# Shaping a nanobody against ClpS

The target is ClpS from Bacteroidota, an adaptor for the ATP-dependent Clp protease. The site is a mostly helical surface that mixes hydrophobic and acidic side chains.

Target sequence: MTNQKSFPNQHESDITKDSESRNLILHNDDVNTFDHVISSLIAECNHESHQAEQCALIAHTKGKCDIMDGTYAELNPVRISLLNKGLNVTID

Starting nanobody: QVQLQESGGGLVQPGGSLRLSCAASGSVTGFSANGWYRQPPGKQREWVATIFRYGSKFYADSVKGRFAISRDNAKNTVYLQMNDLKPEDTAVYYCNAEVGHEESWGQGTQVTVSS

Computed backbone of the complex, before any changes:
């Protein structure tokens, strides 16, 4: 289970959309290596190495994995950073 | 290209043990992950265990505490020690490896747990 919170806070003025807890979801793909996925999760989601390994493995074996939870404002910058690294990520 | 060959399967009684081996040949440097999967009769292939480049090990809930994955880099061989075997462990066992951007699979070894 990978319900870790690691995020920079945004301004309080975003509270109405920010009050809903969402999940950042990593999806399996055939392109990225385990090493790349693991290093990306450590760098962008602040995962410890064991957590990043577990998430990468779950995505690979089960198709997807929750990698971070938070508000949309907390998750979207992380989603964009991971997309820029070539990972397939969505906010639930 | 890496080629993988499983061995060590067979017929064993419940409660018994087997050790599976997965020998790698060809260019066998830089594994990011080595894994074991199994396909029970009439079911989909399912993940069993993985060992990552730096030694972290992960197991499916159904085998935790009974199975142990290990790797001998000098022999380019990955092992699955299977203890306290149960009839539901009956399956064809496959090893795989990720090297660079390529995932390689063995051809499988049959494990049958029956009285």
């Amino acid at each position: 289970m990978t319900n870790q919170k690691s995020f920079p806070n945004q301004h309080e003025s975003d509270i109405t959309k920010d009050s809903e807890s969402r999940n950042l979801i990593l999806h399996n793909d055939d392109v990225n290596t385990f090493d790349h996925v693991i290093s990306s999760l450590i760098a962008e989601c602040n995962h410890e190495s064991h957590q990043a390994e577990q998430c990468a493995l779950i995505a690979h074996t089960k198709g997807k994995c929750d990698i971070m939870d938070g508000t949309y404002a907390e998750l979207n910058p992380v989603r964009i950073s991971l997309l820029n690294k070539g990972l397939n990520v969505t906010i639930d | 290209q890496v080629q993988l060959q499983e061995s060590g399967g067979g017929l064993v009684q419940p409660g018994g043990s087997l050790r599976l081996s997965c020998a790698a040949s060809g260019s066998v440097t830089g594994f990011s992950a080595n894994g074991w999967y199994r396909q029970p009769p009439g079911k989909q292939r399912e993940w069993v265990a993985t060992i990552f480049r730096y030694g972290s090990k992960f197991y499916a809930d159904s085998v935790k505490g009974r199975f142990a994955i290990s790797r001998d880099n000098a022999k380019n061989t990955v092992y699955l020690q299977m203890n306290d075997l149960k009839p539901e462990d009956t399956a064809v066992y496959y090893c795989n490896a990720e090297v660079g951007h390529e995932e390689s699979w063995g051809q499988g070894t049959q494990v049958t747990v029956s009285s």

The starting nanobody's CDR2 covers target F34, I38 and the helix bearing H50, E53 and L57, while CDR3 reaches target T33, F34 and H60. Numbering is sequential along each chain, and residues belong to the nanobody unless marked as the target's. All structures and outcomes here are computed predictions; no binding was measured.

Each round alters the current lead, initially the starting nanobody.

## The face over target F34 and L57

Problem 1. By your best estimate, does A33N+F52H strengthen, weaken or preserve binding?

Solution. It weakens binding greatly, by this prediction. In the current lead, A33 touches target F34, and F52 rests against target F34, I38, E53 and L57. The variant cannot be placed reliably, perhaps because polar side chains suit this largely greasy patch poorly.

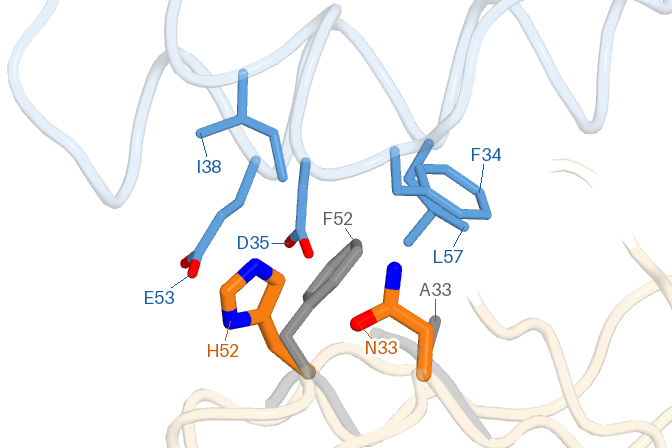
A33N+F52H overlaid on the earlier pose near target F34, I38 and L57, with old side chains gray, new ones orange and target residues blue. These views use one predicted model apiece and draw its polar contacts as dashes; only those that persist from model to model count as bonds in the text.

Problem 2. Is S32W+F58L harmful or helpful to the complex?

Solution. Very harmful, as modelled. S32 only grazes target F34 and D35, while F58 lies along target H50, E53, Q54 and L57. No dependable arrangement emerges, and either the bulky tryptophan or the lost ring could be responsible.

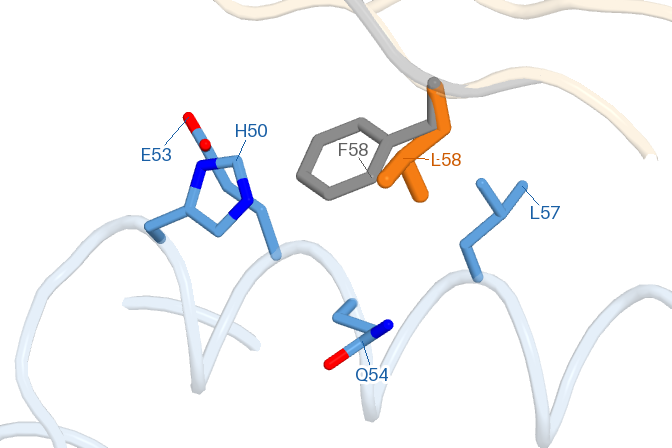
F58L overlaid on the earlier pose beside target H50, E53, Q54 and L57.

Problem 3. What's the likely effect of A33D+S56N?

Solution. A large predicted loss in binding, with the nanobody's position uncertain. Aspartate brings charge beside target F34 and near acidic target D35, while asparagine may disturb the hydrogen bond from S56 to target E53.

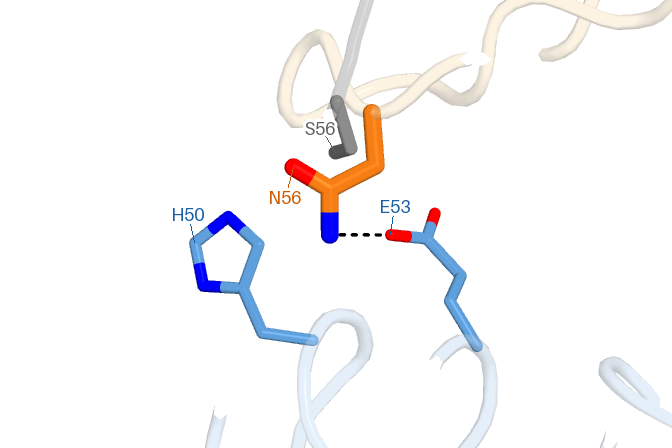
S56N beside target H50 and E53.

Problem 4. What happens to binding in the F58S+E98Y variant?

Solution. It is expected to fall sharply, and the new contacts are unresolved. E98 sits against target T33 and accepts a hydrogen bond from the target F34 backbone, a role tyrosine probably cannot copy. Serine also removes the F58 ring from the target helix.

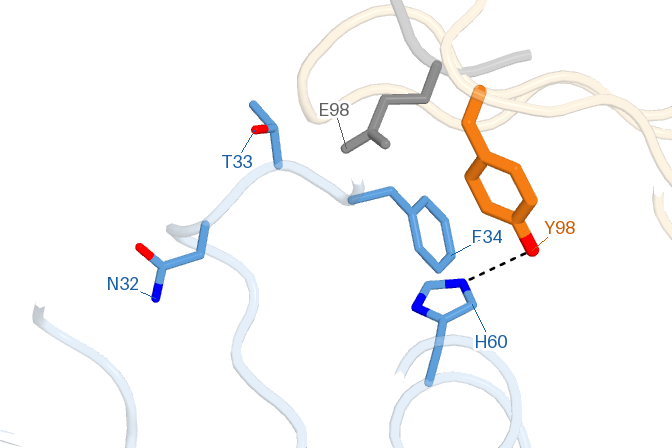
E98Y near target T33, F34 and H60.

Problem 5. Would you estimate that S56V+F58G strengthens, weakens or preserves binding?

Solution. Strengthens, by this prediction. V56 trades serine's hydrogen bond for packing against target H50, E53 and Q54, which F58 previously covered, while G58 just brushes target L57.

The nanobody shifts. S32 gains a hydrogen bond to target D35, W47 reaches target H60, and T50 moves from target L57 to target F34. R53 loses its salt bridge to target D35, and H101 leaves target T33. Removing the ring may let valine settle onto the helix, though neither change is tested alone. This variant becomes the current lead.

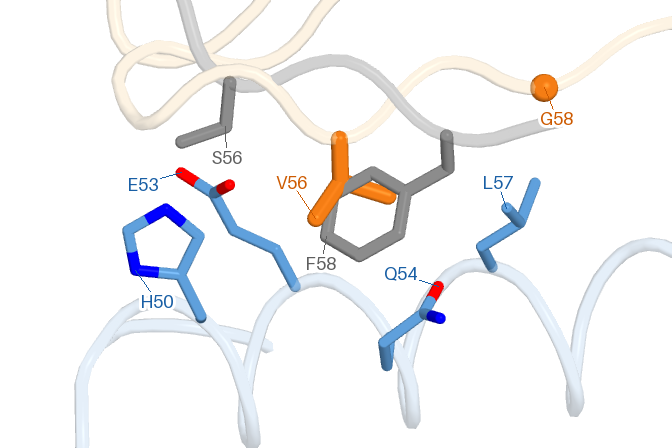
S56V+F58G beside target H50, E53, Q54 and L57.

## The loops around target D35 and E53

Problem 6. Is Y54R+G58W harmful or helpful?

Solution. Severely harmful in the prediction, which finds no trustworthy placement. Y54 lies against target S49 and E53, hydrogen bonding to the latter through backbone. Arginine may upset that fit, and tryptophan may lack room in the shifted interface.

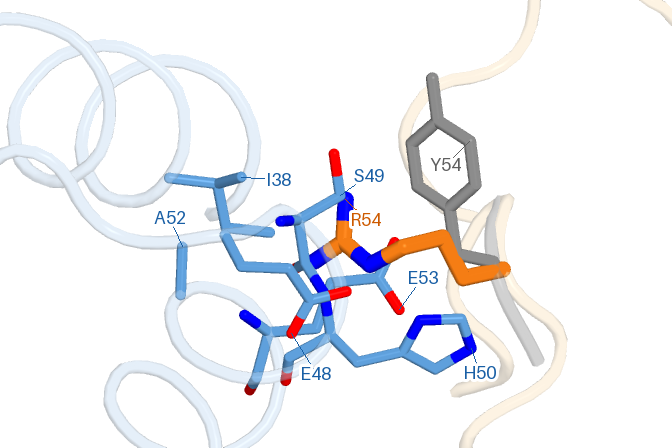
Y54R overlaid on the earlier pose near target S49, H50 and E53.

Problem 7. What's the likely effect of V99K+H101G?

Solution. A predicted gain in binding. V99 has no stable contact, whereas K99 skims target D35, perhaps offering a favorable charge. G101 gives up histidine's side-chain hydrogen bond to target D35 but keeps the backbone one, and A33 eases off target F34. These contacts do not clearly explain the gain. Both changes join the current lead.

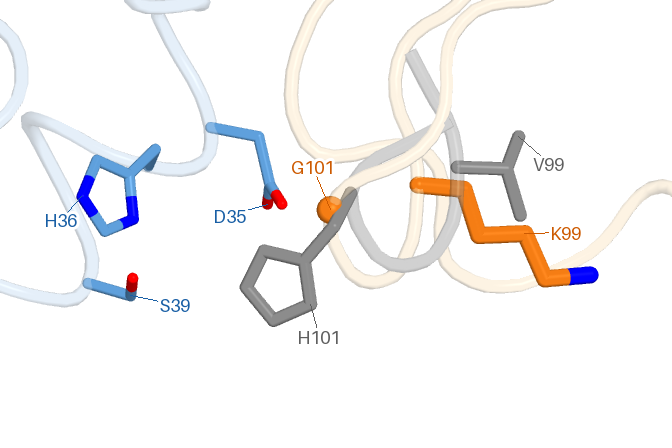
V99K+H101G near target D35, H36 and S39.

Problem 8. What happens to binding with F52P+E98Q?

Solution. Predicted binding drops steeply, leaving no reliable structure. Proline removes the ring covering target F34 and I38. E98 now hydrogen bonds to the backbone of target F34 and D35, which neutral glutamine may do less well.

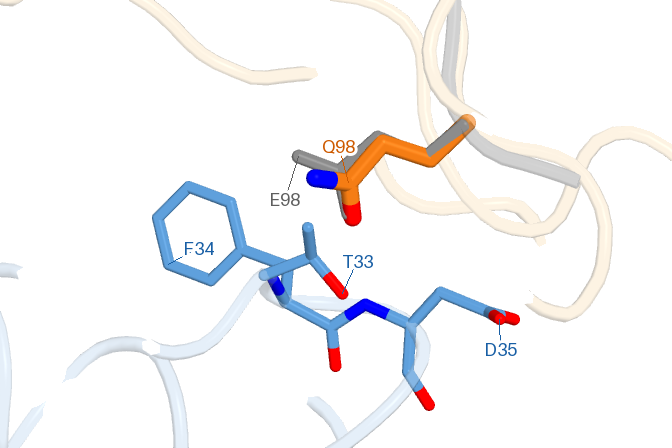
E98Q overlaid on the earlier pose beside target T33, F34 and D35.

Problem 9. Does S32R+E98S strengthen, weaken or preserve binding, in your estimate?

Solution. It weakens binding greatly, as computed. R32 replaces a hydrogen bond to target D35 with a salt bridge and reaches target I38 and S39, while V56 adds a backbone hydrogen bond to target E53. However, the short S98 loses glutamate's packing and its bonds to the target backbone, which probably outweighs those gains.

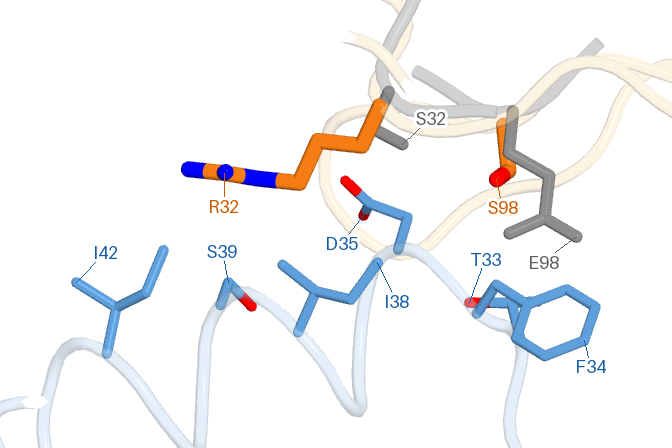
S32R+E98S near target T33, F34, D35, I38 and S39.

Problem 10. Is F52K+E98L harmful or helpful?

Solution. Predicted to be very harmful, with no convincing placement. Lysine brings charge to the hydrophobic patch under F52, and leucine's side chain cannot accept the hydrogen bonds that E98 receives. Either mismatch could suffice.

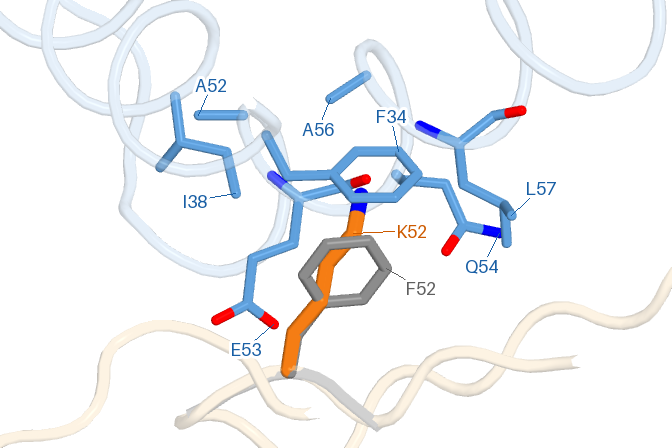
F52K overlaid on the earlier pose among target F34, I38, E53 and L57.

Problem 11. What's the likely effect of R53G+G58A?

Solution. A large computed loss in binding, with uncertain geometry. R53 bonds to target E53 through backbone and G58 scarcely meets target L57, so the old contacts explain little. Glycine may loosen CDR2, or even alanine may crowd position 58.

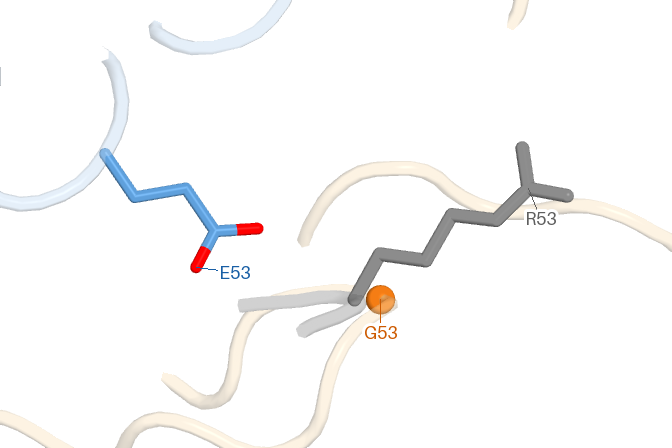
R53G beside target E53.

Problem 12. What happens to binding in the F52N+Y54R variant?

Solution. It is predicted to plunge, and the complex is poorly defined. Both aromatic rings go, one from target F34 and I38, the other from target S49 and E53. Any attraction between arginine and target E53 apparently cannot compensate.

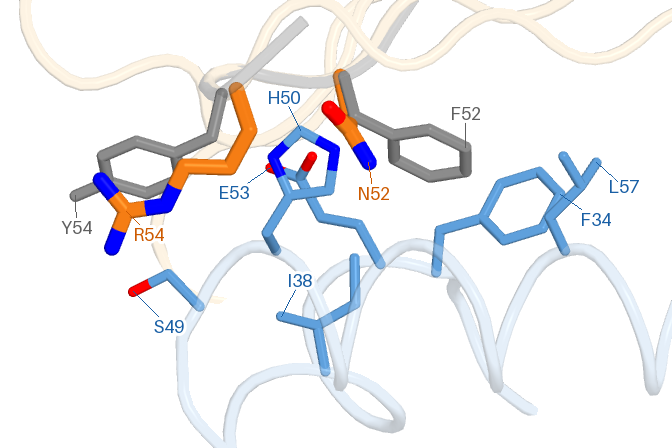
F52N+Y54R overlaid on the earlier pose near target F34, I38, S49 and E53.

## The CDR turns and neighboring helices

Problem 13. Would you expect S32G+Y54A to strengthen, weaken or preserve binding?

Solution. Strengthen, by this prediction. G32 loses serine's hydrogen bond to target D35. A54 nestles against target S49 and H50, with backbone hydrogen bonds to target H50 and E53. Further backbone bonds link V56 to target E53 and G100 to target T33 and H36, although F52 leaves target L57 and G101 loses its bond to target D35. Smaller side chains may let the loops approach more closely. The current lead takes both changes.

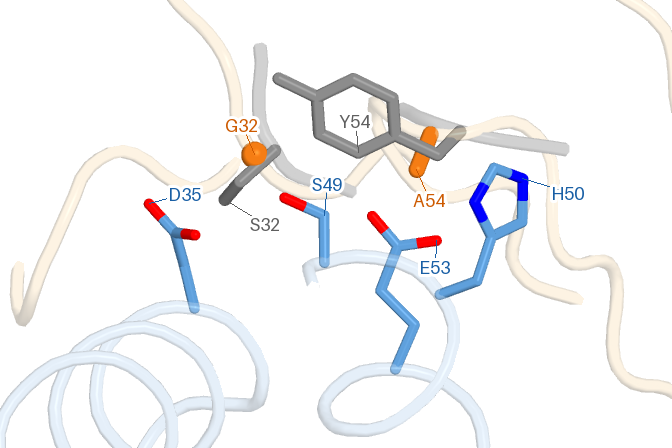
S32G+Y54A near target D35, S49, H50 and E53.

Problem 14. Is A54G+G58Y harmful or helpful?

Solution. Strongly harmful, as modelled, with no credible placement. Glycine removes the methyl group beside target S49 and H50, while tyrosine restores bulk near target L57, possibly competing with V56 for space.

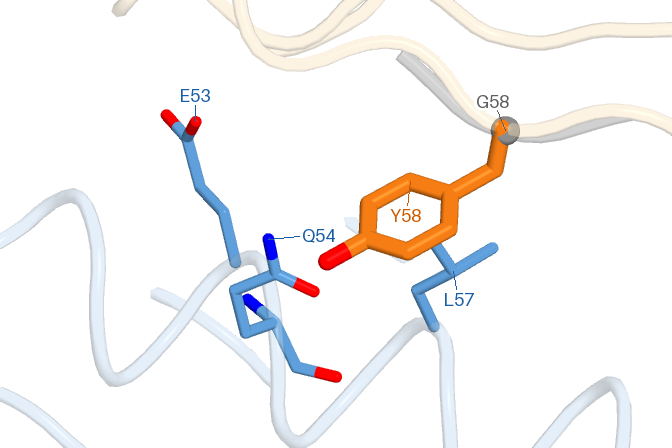
G58Y overlaid on the earlier pose beside target E53, Q54 and L57.

Problem 15. What's the likely effect of A33S+G100P?

Solution. A large predicted loss in binding. A33 only brushes target F34, whereas S33 hydrogen bonds to target D35. But P100 loses glycine's backbone bonds to target T33, D35 and H36, plausibly because proline is rigid and lacks an amide hydrogen. A54 also leaves target H50, E103 leaves target T33, and K64 nears the like-charged target K62.

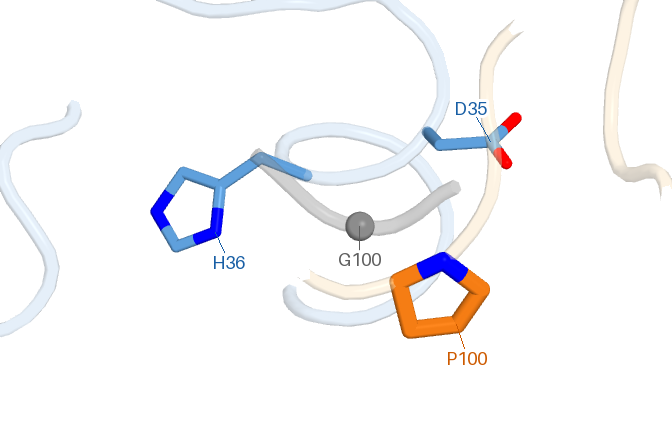
G100P beside target D35 and H36.

Problem 16. What happens to binding with A54P+G101S?

Solution. It is expected to go far down. S101 turns a glancing contact with target H36 into a hydrogen bond, and F52 regains target L57. Yet P54 makes no lasting contact, R53 and V56 lose their backbone bonds to target E53, and V56 leaves target H50. Proline probably distorts the CDR2 turn.

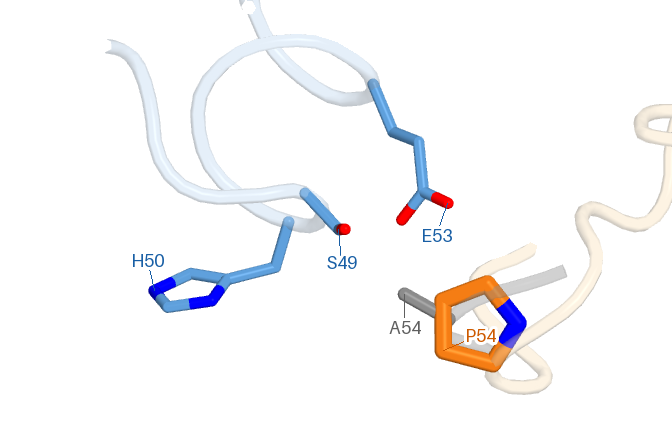
A54P near target S49, H50 and E53.

Problem 17. By your estimate, does F52I+E98G strengthen, weaken or preserve binding?

Solution. It greatly weakens predicted binding, and the new contacts cannot be trusted. Isoleucine is hydrophobic but may not match a flat ring against target F34, I38 and E53. Glycine removes the carboxylate that holds the target backbone.

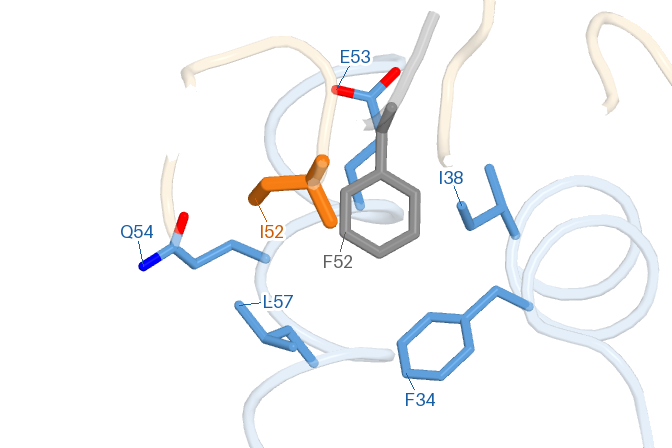
F52I among target F34, I38, E53 and L57.

## The whole interface

The best design carries S32G+Y54A+S56V+F58G+V99K+H101G, from rounds 5, 7 and 13. It is predicted to bind far better than the start, with a confidently modelled interface.

Final nanobody: QVQLQESGGGLVQPGGSLRLSCAASGSVTGFGANGWYRQPPGKQREWVATIFRAGVKGYADSVKGRFAISRDNAKNTVYLQMNDLKPEDTAVYYCNAEKGGEESWGQGTQVTVSS

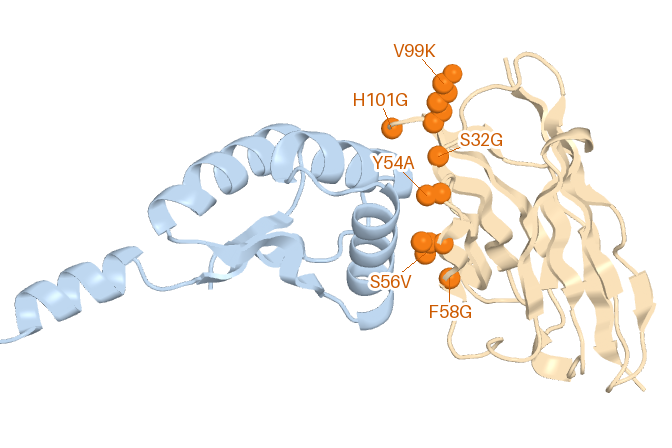
The final complex, with the target pale blue, the nanobody pale orange and side chains that differ from the start as orange spheres.

The predictions favor hydrophobic cover over target F34, supplied by W47, T50 and aromatic F52, with W47 extending to target L57, H60 and T61. They also favor glutamate at 98, facing the backbone of target F34 and D35, with E103 nearby against target T33.

Around these positions, compact residues and backbone hydrogen bonds fare best. R53, A54 and V56 bond through backbone to target E53, glycine at 58 appears to leave room for the target helix, and G100 meets target T33, D35 and H36.

Because changes come in pairs, individual preferences remain inferences. Still, the predictions argue against replacing F52 or E98, putting proline at 54 or 100, enlarging 58 once V56 is present, or gaining a side-chain bond at the cost of backbone ones.